# Side-chain swaps in an antibody against a DUF7793 protein

The starting design is an antibody Fv set against a DUF7793 domain-containing protein from Bacteroidota.

Target: MDHKMWYDTDNDILCLEFTRDYLLEDVDPVINRSIELLEGKPYRQMMIFISKTAKVENRETREKTSQAFVTANIQDVAFVGGSAANRMIAKVMLKTGAVKTQGDFFKSKENGIQWLKSKR

Starting design: VH: EVQLVQSGAEVKKPGESLKISCKGSGYTFTNFEIGWVRQMPGKGLEWMGVIDPQNSDTRYSPSFQGQVTISADKSISTAYLQWSSLKASDTAMYYCARAMLVEKRGIEGYEMRVWGKGTTVTVSS VL: QSVLTQPPSASGTPGQRVTISCSGSSSNIGSQDVYWYQQLPGTAPKLFIYRNNKRASGVPDRFSGSKSGTSASLAISGLRSEDEADYYCAATDSSLNAEVFGTGTKVTVL

Predicted starting complex, target first:
Amino acid sequence: MDHKMWYDTDNDILCLEFTRDYLLEDVDPVINRSIELLEGKPYRQMMIFISKTAKVENRETREKTSQAFVTANIQDVAFVGGSAANRMIAKVMLKTGAVKTQGDFFKSKENGIQWLKSKR
Amino acid sequence: EVQLVQSGAEVKKPGESLKISCKGSGYTFTNFEIGWVRQMPGKGLEWMGVIDPQNSDTRYSPSFQGQVTISADKSISTAYLQWSSLKASDTAMYYCARAMLVEKRGIEGYEMRVWGKGTTVTVSS
Amino acid sequence: QSVLTQPPSASGTPGQRVTISCSGSSSNIGSQDVYWYQQLPGTAPKLFIYRNNKRASGVPDRFSGSKSGTSASLAISGLRSEDEADYYCAATDSSLNAEVFGTGTKVTVL
């Protein structure tokens, strides 16, 4: 798994950047790492940066990712950047009446941070 | 319990090569970085560098760039610090530490929470 | 050159308050978080304070950290004999693109 992850200490947000397409095989390693990196942290929030050229592979990958957020008790996810298609995919993944994880899409990092902080 | 187990003490002569190890357990090894810190006899701590075991990306302190090699074998959860030709001035205690990549104001850094017990390296003629 | 400067020693009697300074610059303490490590004689360093003022797990509440401008401080209130150790500050330095440690302070309990 070669996606980049780091912790933003100014904002207390776990960050993930897709360095290539997000595949089904990435879901478990990313979520396992997210659980370990969020241990002992004050909030269970993520920001996910999507490049213009990266995409989430298919429906199965989206469904597994959505379930993994819930299983990991990740409460809020801000998606930043990406194509119009990626924004539509993120929107569909996060629009369920029963999903615990809240999420939204933003063009800028700053708006994503403001939104995540508003959920605290 | 998260542990870092370092290899045993080394007594070497100038010009010899050496590779010391740091084995991580109790966590997913590729989820965290490993940093190396030198402490010369009677002196303070010096950050040498760090490796991301996931992809083998390294960062060295300017003082150690080109002086040592940091590497990892993720299949056995082990990081290494290596010299091709030891000098008497390499006599020191060497610690590994589990690190997490952090960012503040666009600057990347490493938070080191768990430390190994150290490996003593003595280089004398 | 030494990037983070600490006094070489500090001392007190049991029950006293001891403070340890750490002087840096805008490329490190002025913009980045400060960490403090305790090193007991013959042992590995142990993280005591992270992100300026947060105590690591198991660290007594008599230890506290703060920073102002380009300087940081570690305070030990109610000094005890087991606090006799070397203490190091640390931060990321943006100009060196490296972690840097302070020069170290030996705390002696009289």

Numbering runs sequentially along each chain. Nothing was assayed: all structures and effects on binding are a model's predictions.

Heavy CDR-H3 runs along a target strand, its backbone hydrogen-bonding to target Y7 and, in the following loop, T9 and D10. Heavy CDR-H1 lies against the helix bearing target N32, R33, E36 and L37, while the light chain reaches target Y7, T9 and D12. Each step is compared with the template, the best design so far.

## Step 1: heavy V102I

If only swaps that improve binding are worth making, does heavy V102I qualify?

Prediction: it does; binding goes up. In CDR-H3, both valine and isoleucine pack against target T9. The extra carbon may fill that space better while keeping the β-branching that suits an extended backbone. I102 joins the template.

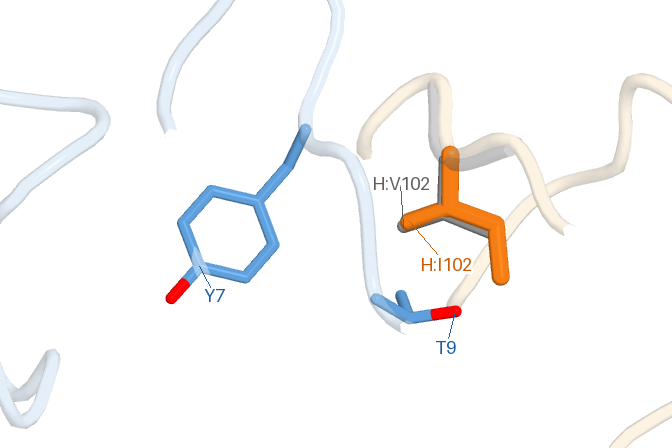
Heavy V102I beside target Y7 and T9, with the old side chain gray, the new one orange and target residues blue. Here and below, any dashes link polar atoms that lie close in one sampled model; the description keeps to bonds found in a majority of the models.

## Step 2: heavy F32L

If the binder carried heavy F32L, would it bind more strongly?

Prediction: no, it would weaken sharply. The CDR-H1 phenylalanine rests against target E36 and L37, and with leucine the model cannot place the antibody reliably. A smaller side chain probably covers this helix surface less well. F32 stays.

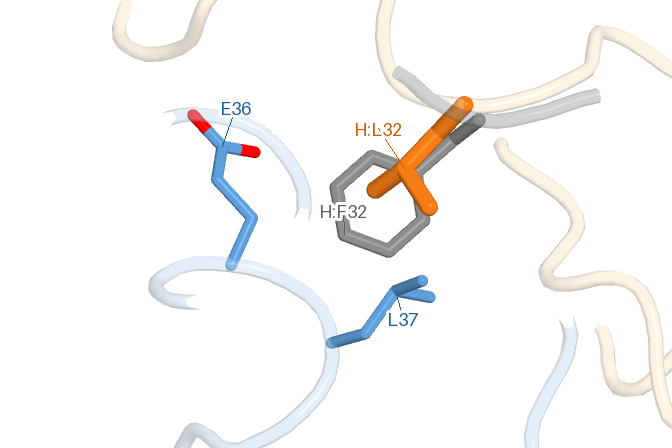
Heavy F32L with target E36 and L37.

## Step 3: heavy Q54L

Is heavy Q54L a gain-of-affinity swap?

Prediction: no, it reduces affinity. In the template, this CDR-H2 glutamine packs on target M1 and hydrogen-bonds to its backbone. Leucine keeps the packing but has no polar group for the bond, which may explain the loss. Q54 stays.

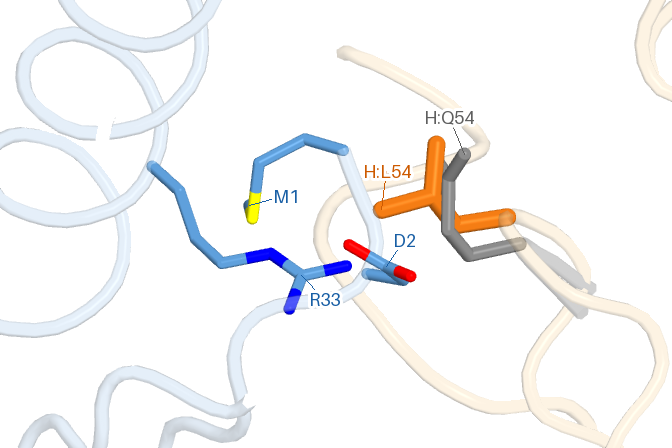
Heavy Q54L with target M1, D2 and R33.

## Step 4: heavy N31R/F32Y/E108D

Does the heavy N31R/F32Y/E108D variant gain or lose affinity?

Prediction: it loses a great deal, and its placement is uncertain. In the template, heavy N31 hydrogen-bonds to target N32 and E36, heavy F32 packs alongside, and heavy E108 in CDR-H3 forms a salt bridge with target K4. Arginine could repel target R33, tyrosine adds a hydroxyl to accommodate, and aspartate shortens the reach. These effects cannot be separated, and none of the swaps is kept.

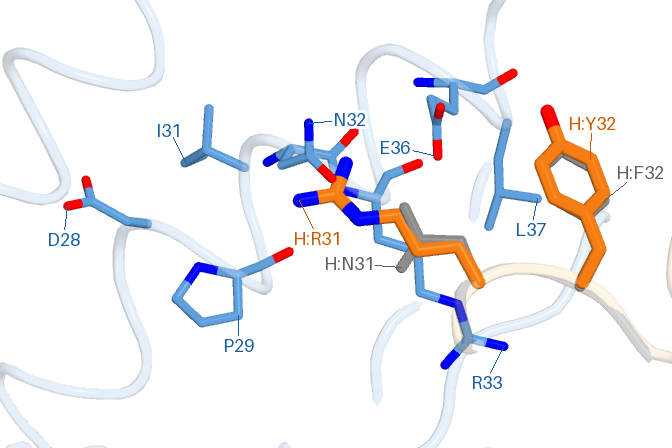
Heavy N31R and F32Y laid onto the template's pose, near target N32, R33, E36 and L37.

## Step 5: heavy T30R/E103K with light A56P

Suppose heavy T30R/E103K and light A56P are introduced. Does binding drop?

Prediction: no, it rises. Heavy K103 preserves the packing on target W6 and the backbone pairing with target Y7 and T9. It gives up a salt bridge to target K109 but removes an acid from beside target D8, plausibly a favorable trade.

In CDR-H1, heavy T30 grazes target R33, whereas arginine grazes target P29 and N32. Light position 56, in CDR-L2, makes no lasting contact either way. Elsewhere, light R51 gains packing on target Y7, and heavy T28 loses its hydrogen bond to target N32. No single swap can be credited, and all three enter the template.

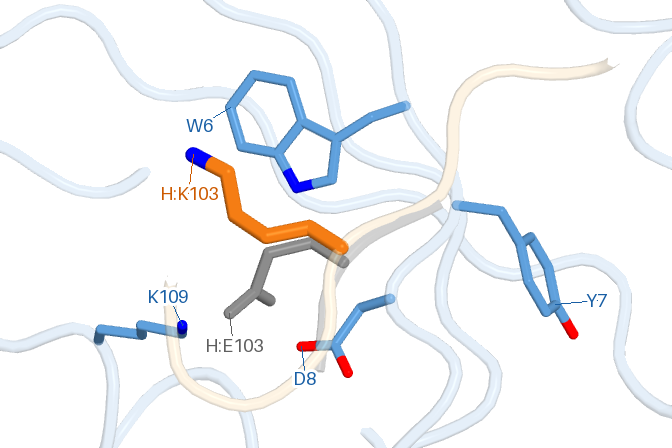
Heavy E103K with target W6, Y7, D8 and K109.

## Step 6: heavy F32L

On the updated template, does heavy F32L qualify as an improvement?

Prediction: it does not; binding goes down, though less steeply than in step 2. Leucine still touches target L37 but no longer packs on target E36, and heavy T28 loses a hydrogen bond to that same glutamate. The ring may therefore support its neighbors' contacts too. F32 is retained.

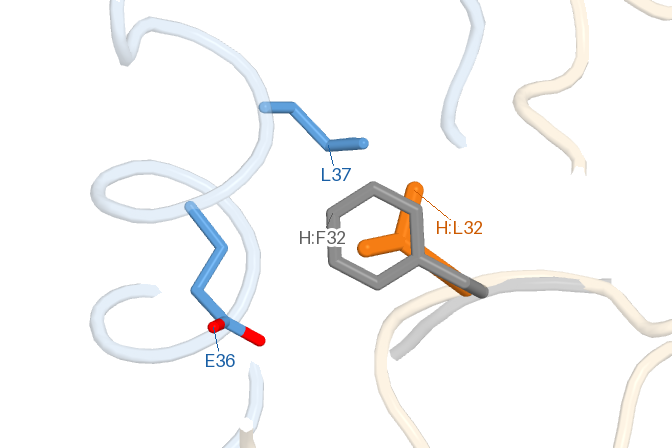
Heavy F32L next to target E36 and L37.

## Step 7: heavy Y27R/T28S/L101G

Would heavy Y27R/T28S/L101G strengthen binding?

Prediction: no, it would weaken greatly, with no dependable binding position. In the template's CDR-H1, heavy Y27 only brushes target E36, while heavy T28 hydrogen-bonds to it. Heavy L101 packs on target W6 and pairs with the backbone of target Y7. Serine keeps a hydroxyl, but arginine replaces an aromatic ring, and glycine removes a packing side chain and may loosen CDR-H3. Blame cannot be divided, and the template stands.

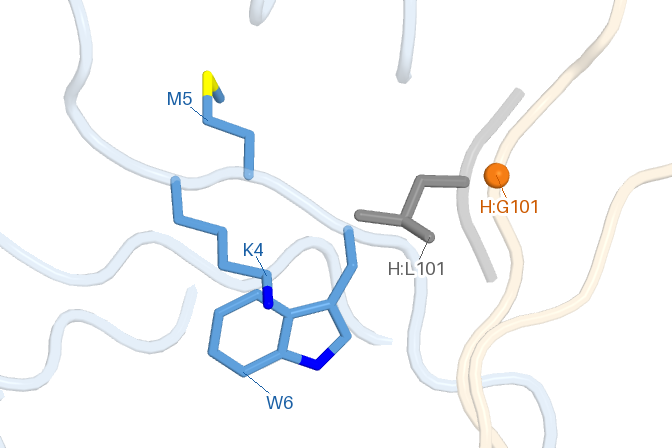
Heavy L101G laid onto the template's pose, with target K4, M5 and W6.

## Step 8: light D33V

Does light D33V raise affinity?

Prediction: no, it lowers it severely, leaving the complex uncertain. This CDR-L1 aspartate hydrogen-bonds to target T9 in the starting design but hardly reaches it in the template. So faint a contact does not explain the loss; the acid may help organize nearby antibody loops. D33 remains.

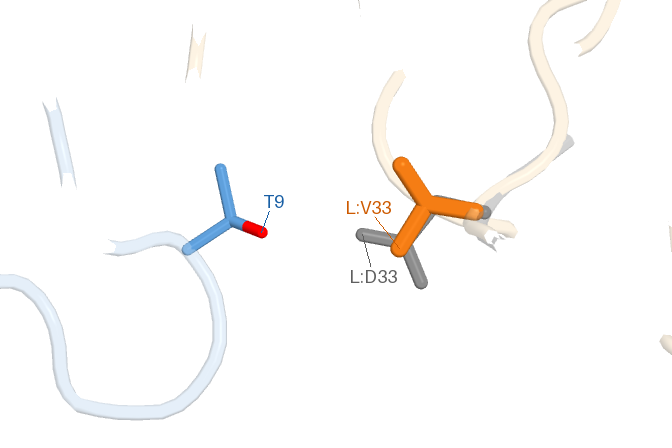
Light D33V laid onto the template's pose, beside target T9.

## Step 9: light R51T

Is affinity gained or lost with light R51T?

Prediction: much is lost, and the model finds no convincing arrangement. The CDR-L2 arginine packs on target Y7 and T9 and forms a salt bridge with target D12. Threonine is short and neutral, so it probably replaces neither role. R51 stays.

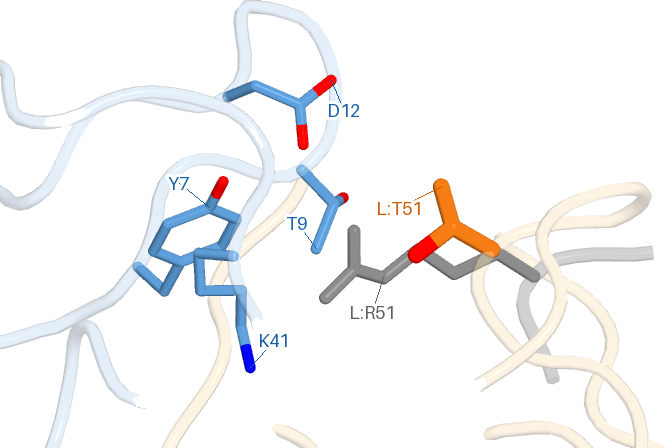
Light R51T with target Y7, T9, D12 and K41.

## Step 10: heavy N31Q/Q54W with light R51Y

Assume heavy N31Q/Q54W and light R51Y are introduced. Does binding fall?

Prediction: yes, steeply, and the pose becomes unreliable. Glutamine may overshoot the hydrogen bonds heavy N31 makes to the target helix, and tryptophan may crowd target M1. Tyrosine, like threonine before it, lacks the charge to pair with target D12. That fits step 9 but does not isolate a cause here. All three are discarded.

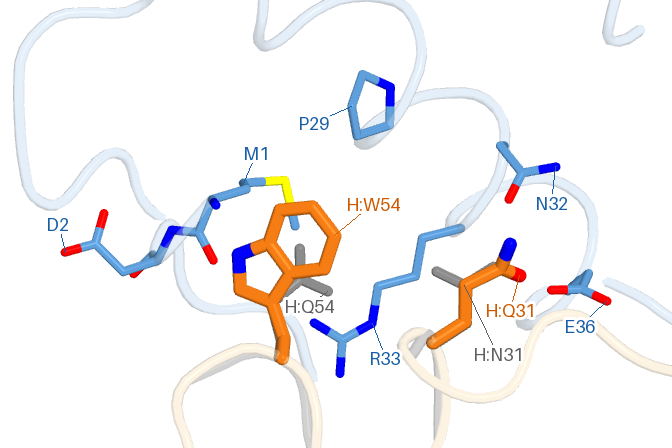
Heavy N31Q and Q54W laid onto the template's pose, near target M1, N32, R33 and E36.

## Step 11: heavy K104S

Does heavy K104S earn a place by improving binding?

Prediction: it does; binding goes up. The CDR-H3 lysine packs on target D10 and forms a salt bridge with it. Serine hydrogen-bonds to that aspartate instead, and neighboring heavy R105 takes over the salt bridge. Light R51 also trades its packing on target Y7 for a hydrogen bond to the backbone of target T9. A small polar residue seems to let the surrounding groups settle more favorably. S104 joins the template.

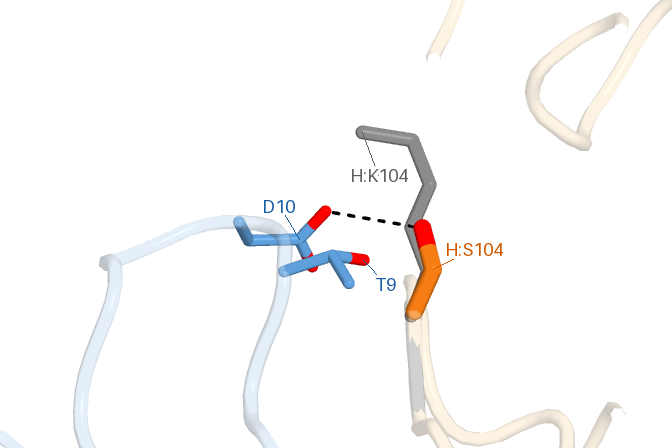
Heavy K104S with target T9 and D10.

## Step 12: heavy F32V

If the binder carried heavy F32V, would it hold the target more tightly?

Prediction: no, its hold would be far weaker, with no trustworthy pose. Valine is smaller still than leucine and probably cannot span target E36 and L37 as the ring does. F32 stays.

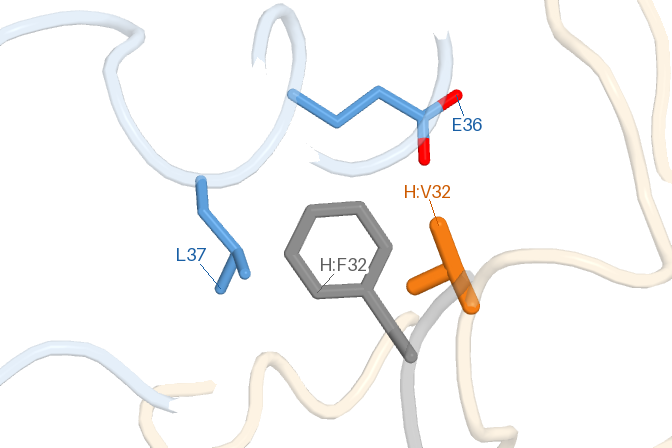
Heavy F32V with target E36 and L37.

## Step 13: heavy S104V

Is heavy S104V a gain-of-affinity swap?

Prediction: no, affinity falls sharply, and the model is unsure where the antibody sits. Serine and lysine each offer target D10 a polar partner. Valine offers a branched hydrocarbon, which probably leaves the carboxylate less well satisfied. S104 is kept.

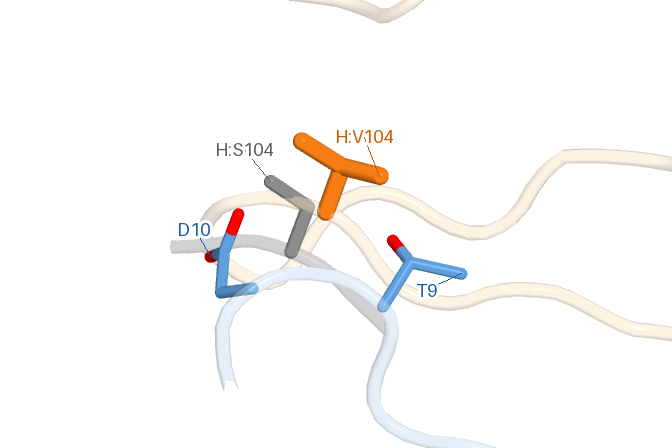
Heavy S104V with target T9 and D10.

## Step 14: heavy M100I/K103T with light E99T

Does heavy M100I/K103T with light E99T gain or lose affinity?

Prediction: it loses heavily, and no clear binding mode emerges. In the template, heavy M100 packs among target Y7, L37 and K41, a space that stiffer, branched isoleucine may fit poorly. Threonine may cover target W6 less well than heavy K103 does. Light E99, in CDR-L3, has no stable target contact. The cause is unresolved, and the template is unchanged.

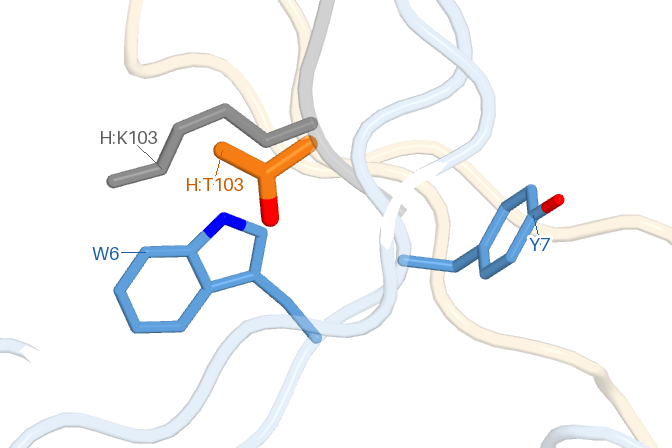
Heavy K103T laid onto the template's pose, with target W6 and Y7.

## The resulting design

The best design carries heavy T30R/V102I/E103K/K104S and light A56P. It is predicted to bind far better than the start, with a confidently modelled interface.

Final design: VH: EVQLVQSGAEVKKPGESLKISCKGSGYTFRNFEIGWVRQMPGKGLEWMGVIDPQNSDTRYSPSFQGQVTISADKSISTAYLQWSSLKASDTAMYYCARAMLIKSRGIEGYEMRVWGKGTTVTVSS VL: QSVLTQPPSASGTPGQRVTISCSGSSSNIGSQDVYWYQQLPGTAPKLFIYRNNKRPSGVPDRFSGSKSGTSASLAISGLRSEDEADYYCAATDSSLNAEVFGTGTKVTVL

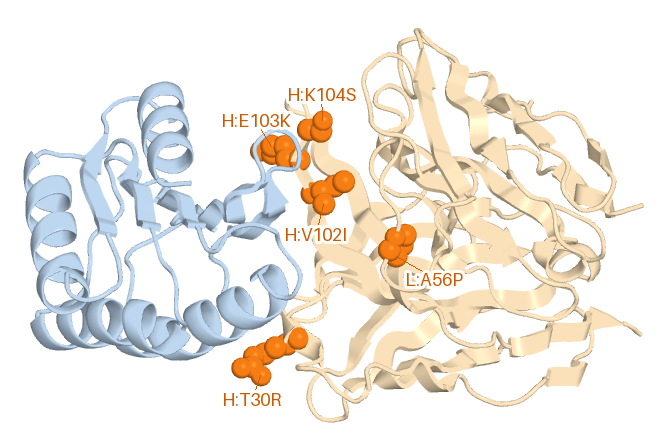
The final complex, with the target pale blue, the binder pale orange and side chains that differ from the start as orange spheres.

## What this target wants

Along the target strand and loop, the predictions favor a CDR-H3 that pairs backbone to backbone with target Y7 and T9. They prefer isoleucine to valine at heavy 102, and serine at heavy 104, where it shares target D10 with heavy R105. Heavy M100, L101 and K103 supply packing and heavy E108 meets target K4, though these were only changed in combination.

On the target helix, the predictions favor phenylalanine at heavy 32, with heavy T28 and N31 supplying hydrogen bonds and heavy E33 pairing with target R33. They also favor glutamine at heavy 54, arginine at light 51 facing target D12, and aspartate at light 33, despite its faint contact.

The modelled losses argue against smaller aliphatic residues at heavy 32, hydrophobic replacements at heavy 54, heavy 104 or light 33, and removing the charge at light 51.